User: What surface does this antibody Fv cover on Tpau_2998 from Tsukamurella paurometabola?

Target: MQPVESSAIEAAGYDPAEQILALRFTGGATYLYYEVPPEVFDDLLAAESTGRFVNGIVKPRFRAVAL

Starting binder: VH: EVQLVESGGGLVQPGGSLRLSCAASGFTIKGNEMNWVRQAPGKGLEWVGEIFEFFNKITTHYAESVKGRFTISRDDSKNSLYLQMNSLKTEDTAVYYCARLGKLVDENYRVYNEPAPWGQGTTVTVSS VL: DIVMTQTPLSLSVTPGQPASISCKSSQSLLDDNGTTWLNWVLQKPGQSPQRLIYEASNRVSGVPDRFSGSGSGTDFTLKISRVEAEDVGVYYCMQRLEPPTFGQGTKLEIK

Backbone model:
């Protein structure tokens, strides 16, 4: 069974003072990720695939809350 | 006390327009996902649309039944949400609620599992 | 759109007895992050709706523990262990994985 990319990102936002990343996934699910360094957000913006970056880097490393 | 209060409902002819307002108190709508939900007489709940903004990007989404006719906006200085309804049809007759359907997010991005507020609703009747 | 189907549509319960409401979704509500985007909402007579359960099984603050949600994927259940008079109203399941959709509602009455 192949992994399925479902992490199409509709919107992203970042607060460098609070180090919080907000991700809105296509369809409507929204998550906040805490203690995200600003260089991670910069890398997210520069990634060739935002979805793969989120699945490989963001999700495994940062605490998240579903809204 | 968290509260949402809708206003602006009334009687309008098909093809007409109305603008609904929703005033929020006890929390700030800017940081939260806000929704309009309607309920036709004797029927169940139907989602109409949403507006949210994270970090200066405003996004809206609409149910197919209202897309192109309804527009959601907000005024952060008044902590208020609006629904502009154009080209109204008889099937748009309903009580319209504004609501936060998700968790509360405060200005420090703390997330709370408190009761999500719905307003008391405002009635729109579209009839010739 | 994700279709939400509730059964039964009407339920009459003797006070103190349990009640159970089923909700089925036309597709899984579990996302890739492990969240199940299923809510239960109650509309009491003459009142606006209020959320009872989020993420399939978590009670919103202030909701009595006689309410419990369960299920996964496409099959969900709301249970009330001992129905009280204040529990009357219409219960809706709602998904938030995509643009929200509601079940048809289940009217709970005391007999």
């Amino acid at each position: 069974m192949q992994p399925v990319e479902s992490s199409a990102i509709e919107a992203a936002g970042y607060d460098p003072a609070e180090q919080i990343l907000a991700l809105r996934f296509t369809g409507g699910a929204t998550y906040l990720y805490y203690e995200v360094p600003p260089e991670v957000f910069d890398d997210l913006l520069a990634a060739e695939s935002t979805g793969r970056f989120v699945n490989g880097i963001v999700k495994p490393r940062f605490r998240a809350v579903a809204l | 006390e968290v509260q949402l209060v809708e206003s602006g409902g009334g009687l309008v002819q098909p093809g007409g327009s109305l603008r609904l307002s929703c005033a929020a108190s006890g929390f700030t709508i800017k940081g939260n996902e806000m929704n309009w939900v309607r309920q036709a007489p004797g029927k169940g709940l139907e989602w109409v649309g949403e507006i949210f903004e994270f970090f200066n990007k405003i996004t809206t989404h609409y149910a197919e039944s209202v897309k192109g006719r309804f527009t959601i906006s907000r005024d952060d200085s008044k902590n208020s949400l609006y629904l502009q309804m154009n080209s109204l049809k008889t099937e748009d007759t309903a009580v319209y609620y504004c609501a936060r359907l998700g968790k509360l997010v405060d200005e420090n991005y703390r997330v709370y599992n408190e009761p999500a507020p719905w307003g008391q609703g405002t009635t729109v009747t579209v009839s010739s | 759109d994700i279709v939400m189907t509730q059964t039964p549509l009407s339920l009459s319960v003797t006070p103190g007895q349990p009640a159970s409401i089923s909700c089925k979704s036309s597709q899984s509500l579990l996302d890739d992050n492990g969240t199940t985007w299923l809510n239960w909402v109650l509309q009491k007579p003459g009142q606006s709706p209020q959320r009872l359960i989020y993420e399939a099984s978590n009670r919103v603050s202030g909701v009595p523990d006689r309410f419990s949600g369960s299920g996964s994927g496409t099959d969900f259940t709301l249970k009330i262990s001992r129905v009280e008079a204040e529990d009357v109203g219409v219960y809706y399941c709602m998904q938030r994985l995509e643009p929200p959709t509601f079940g048809q509602g289940t009217k709970l009455e005391i007999k």

Expert: It covers strands carrying target Arg24, Thr30 and Tyr31, their neighbouring loops, helical Lys59 and the terminal Leu67. HC and LC denote the binder's heavy and light chains, numbered sequentially rather than by an antibody scheme. All structures and outcomes here come from computation, not experiment.

User: What does LC Glu98Lys do?

Expert: Predicted binding is essentially unchanged. This CDR-L3 glutamate only grazes target Gly27, and lysine merely brushes target Ser6, Thr26 and Gly27. Such light contact probably explains why charge reversal is tolerated. The starting design remains the incumbent, the best so far.

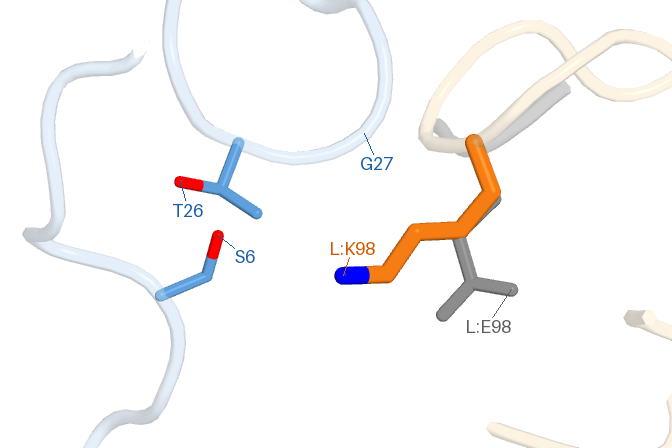
LC Glu98Lys near target Ser6, Thr26 and Gly27, with the old side chain gray, the new one orange and target residues blue. The close-ups each come from a single predicted structure, whose polar contacts are dashed; some don't hold up in repeat predictions, and the text doesn't count them.

User: And HC Lys57Met?

Expert: The variant ranks slightly worse. In CDR-H2, lysine skims target Glu10 and Ala11, whereas methionine lies against target Met1, Gln2 and Pro3. HC Phe52 loses its packing with target Arg24, and HC Phe54 with target Thr30, which may outweigh contact with a potentially mobile chain end.

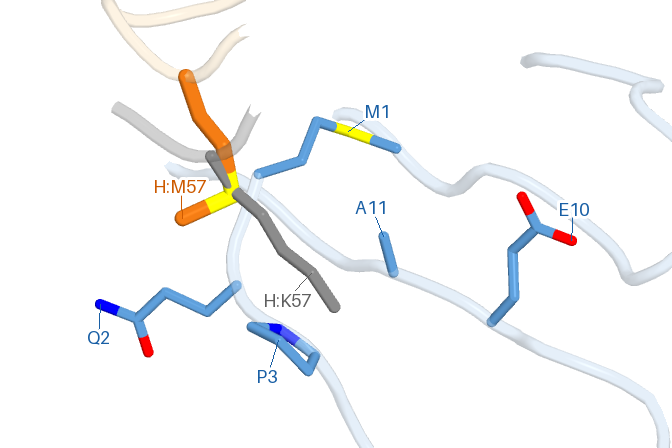
HC Lys57Met with target Met1 to Pro3, Glu10 and Ala11.

User: How does HC Phe55Tyr fare?

Expert: It ranks about level with the incumbent. Either ring at this CDR-H2 position rests on target Gly13, Tyr14 and Asp15, although tyrosine gives up target Ala22. Its hydroxyl makes no hydrogen bond to the target and seems to add little.

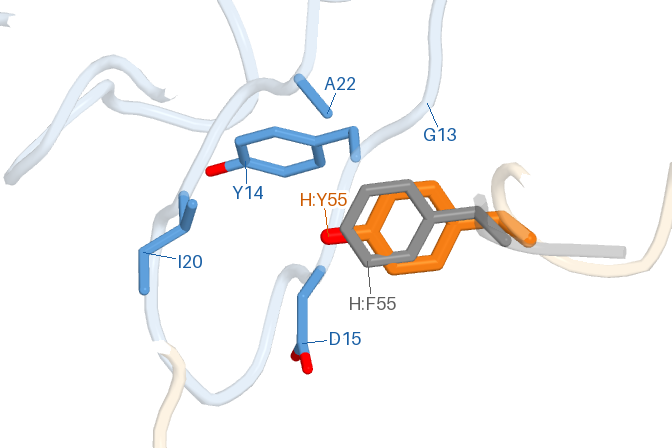
HC Phe55Tyr beside target Gly13, Tyr14, Asp15 and Ala22.

User: What about LC Asn33Leu?

Expert: Predicted binding is reduced. This CDR-L1 asparagine sits against target Tyr31 and Lys59 and hydrogen-bonds to the lysine. Leucine keeps the packing but cannot form the bond, so either its lack of polarity or its shape could be responsible.

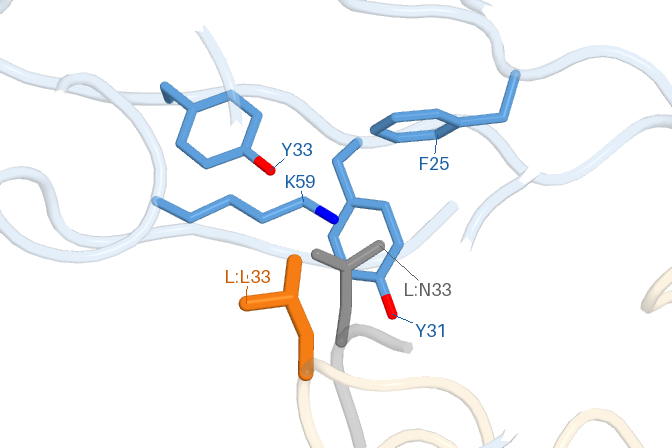
LC Asn33Leu among target Tyr31, Tyr33 and Lys59.

User: What happens with LC Trp37Leu?

Expert: The ranking hardly moves. The CDR-L1 tryptophan spans target Ala29, Tyr31, Ala66 and Leu67, while leucine reaches only Ala29. HC Phe54 and Phe55 also shift their packing, but the contacts do not clearly explain why the loss is tolerated.

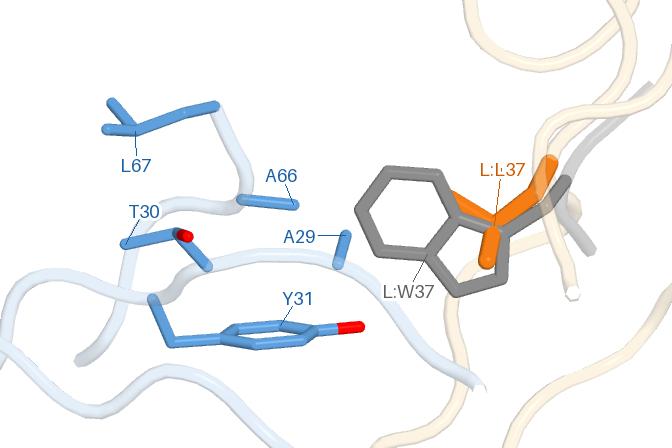
LC Trp37Leu with target Ala29, Tyr31, Ala66 and Leu67.

User: And LC Asn33Val?

Expert: Predicted binding stays about the same. Like leucine, valine touches target Tyr31 and Lys59 without the hydrogen bond. Losing that bond therefore cannot alone explain leucine's result; the smaller valine may simply be easier to accommodate.

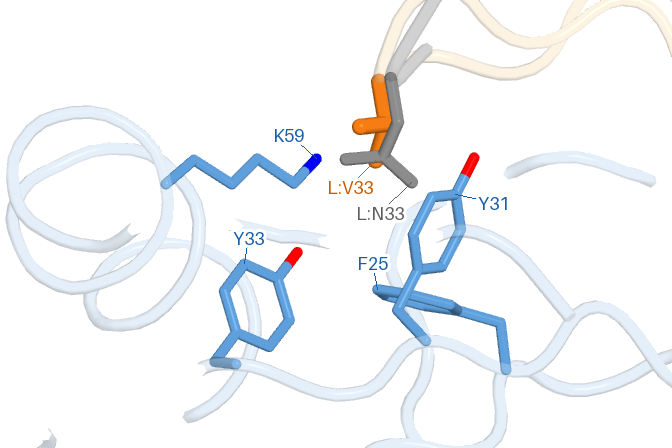
LC Asn33Val beside target Tyr31 and Lys59.

User: What does HC Phe52Gln change?

Expert: It leaves the ranking much as it is. The CDR-H2 ring leans on target Arg24, whereas glutamine hydrogen-bonds to target Arg24 and Thr30. Meanwhile HC Glu33 loses its salt bridge and hydrogen bond to those same residues, suggesting an exchange of polar partners with no net gain.

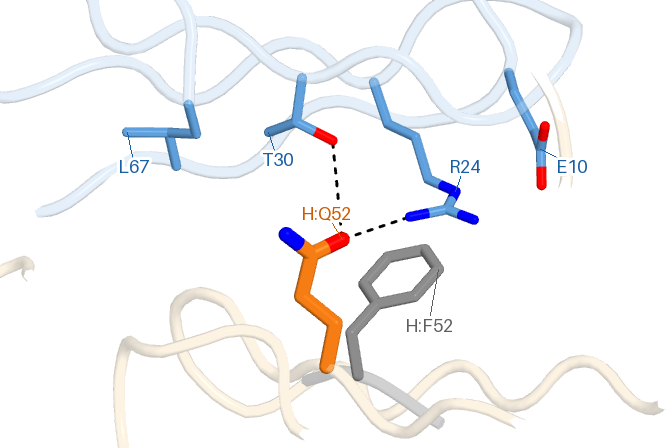
HC Phe52Gln near target Arg24 and Thr30.

User: How about HC Thr59His?

Expert: Predicted binding is effectively unchanged. At this CDR-H2 site, a glancing contact with target Glu10 gives way to one with target Ala11. The larger ring apparently finds little to grip.

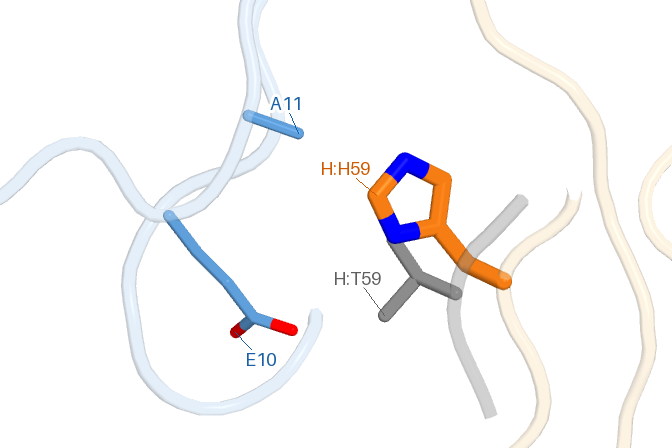
HC Thr59His alongside target Glu10 and Ala11.

User: What about LC Asn33Gln?

Expert: Predicted binding is improved, and this variant becomes the incumbent. Glutamine preserves the packing against target Tyr31 and Lys59 but hydrogen-bonds to target Tyr33 instead, while LC Asp32 gains a salt bridge to target Lys59. The longer reach of the amide plausibly helps. That salt bridge also appears with LC Glu98Lys, so it is unlikely to suffice alone.

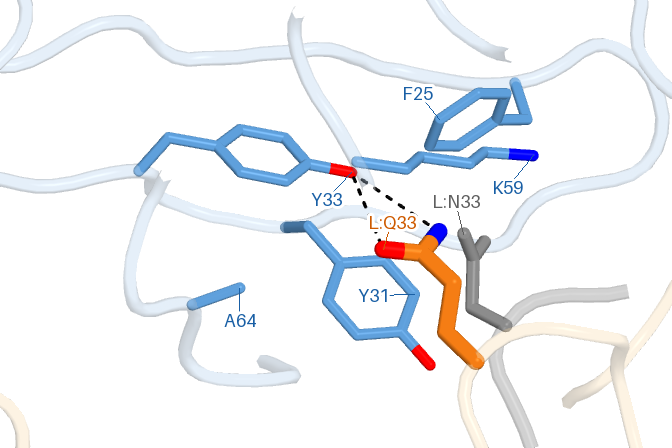
LC Asn33Gln with target Tyr31, Tyr33 and Lys59.

User: And LC Pro99Asp?

Expert: It ranks slightly better and is carried forward with LC Gln33. The CDR-L3 proline rests against target Gly27; aspartate forms a backbone-to-backbone hydrogen bond with it. Proline lacks a backbone NH, so the benefit may come from the main chain rather than the charge. HC Thr59 also gains a hydrogen bond to target Arg24.

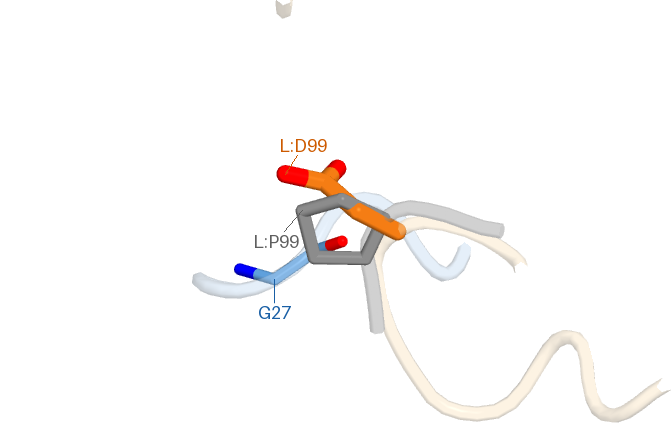
LC Pro99Asp next to target Gly27.

User: What does HC Lys57Met do on this incumbent?

Expert: Here it is predicted to stabilize the complex, and it is kept. Lysine has no persistent target contact, while methionine settles on target Ala11 and Ala12, whose methyl groups suit a nonpolar side chain. HC Phe52 and Phe54 gain packing too. On the starting design this substitution meets the target's N-terminus and ranks slightly worse, so its value seems to depend on where the background lets it sit.

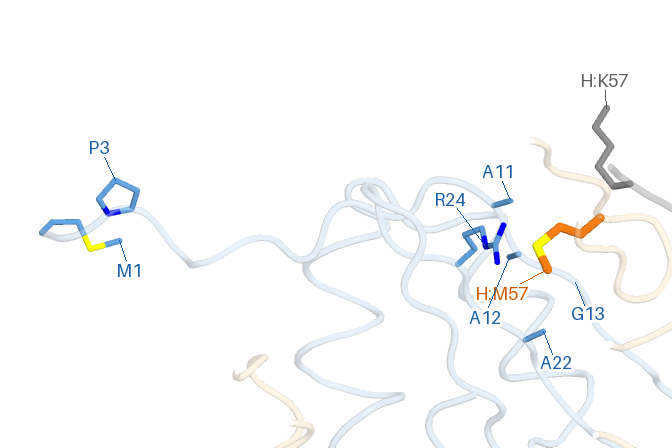
HC Lys57Met near target Ala11, Ala12 and Gly13.

User: How does HC Met57Trp compare?

Expert: It roughly ties, so methionine stays. Tryptophan retains target Ala11 and trades Ala12 for Met1, Gln2 and Pro3, while HC His61 loses packing with target Glu10 and Gly27. Again, reaching the N-terminus brings no evident advantage.

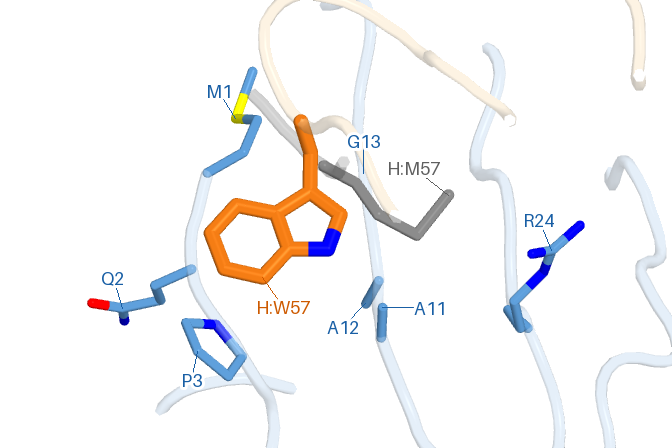
HC Met57Trp with target Met1 to Pro3, Ala11 and Ala12.

User: And LC Asp99His?

Expert: Predicted binding is about unchanged, and aspartate stays. Histidine makes the same backbone hydrogen bond to target Gly27, supporting the idea that the main chain matters more here than the side chain.

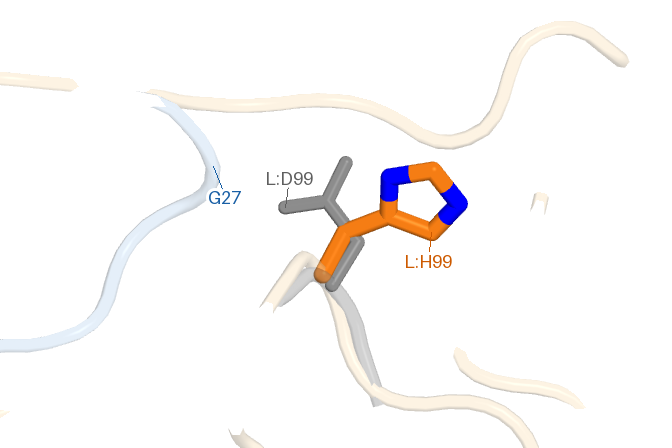
LC Asp99His beside target Gly27.

User: What happens with LC Trp37Val?

Expert: It is predicted to destabilize the complex, so tryptophan remains. Valine keeps none of the ring's contacts with target Ala29, Tyr31, Ala66 and Leu67. Leucine, tolerated on the starting design, still reaches Ala29, so valine may be too short, though the backgrounds differ.

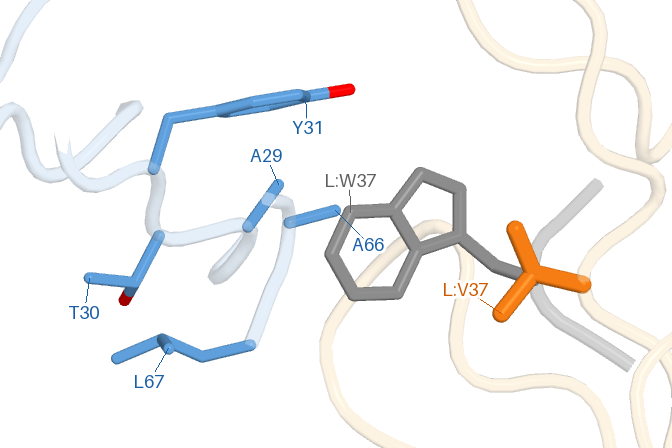
LC Trp37Val with target Ala29, Tyr31, Ala66 and Leu67.

User: Which design ranks best overall?

Expert: The one combining LC Asn33Gln, LC Pro99Asp and HC Lys57Met. It ranks far better than the start, with moderate confidence in its predicted interface.

Final binder: VH: EVQLVESGGGLVQPGGSLRLSCAASGFTIKGNEMNWVRQAPGKGLEWVGEIFEFFNMITTHYAESVKGRFTISRDDSKNSLYLQMNSLKTEDTAVYYCARLGKLVDENYRVYNEPAPWGQGTTVTVSS VL: DIVMTQTPLSLSVTPGQPASISCKSSQSLLDDQGTTWLNWVLQKPGQSPQRLIYEASNRVSGVPDRFSGSGSGTDFTLKISRVEAEDVGVYYCMQRLEDPTFGQGTKLEIK

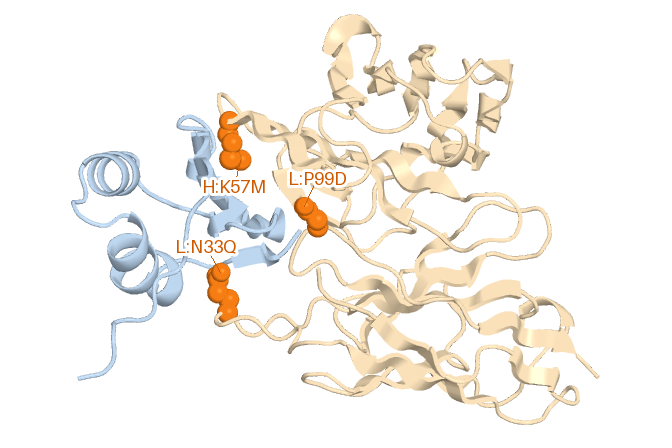
The whole final complex, with the target pale blue, the binder pale orange and the substituted side chains as orange spheres.

User: What does this target want from a binder?

Expert: The modelled interface rests on acidic HC Glu33 and Glu50 pairing with target Arg24, aromatic HC Phe54 and Phe55 covering the region around target Tyr14, and nonpolar HC Val105, HC Val111 and LC Trp37 surrounding target Leu67. Of these, only HC Phe55 and LC Trp37 are probed by substitution.

The predictions favor a long amide at LC 33 that reaches target Tyr33, a residue at LC 99 whose backbone can bond to target Gly27, and, alongside those, methionine at HC 57 over target Ala11 and Ala12. They disfavor leucine at LC 33 and valine at LC 37, and offer no reward for extra packing against the target's N-terminus.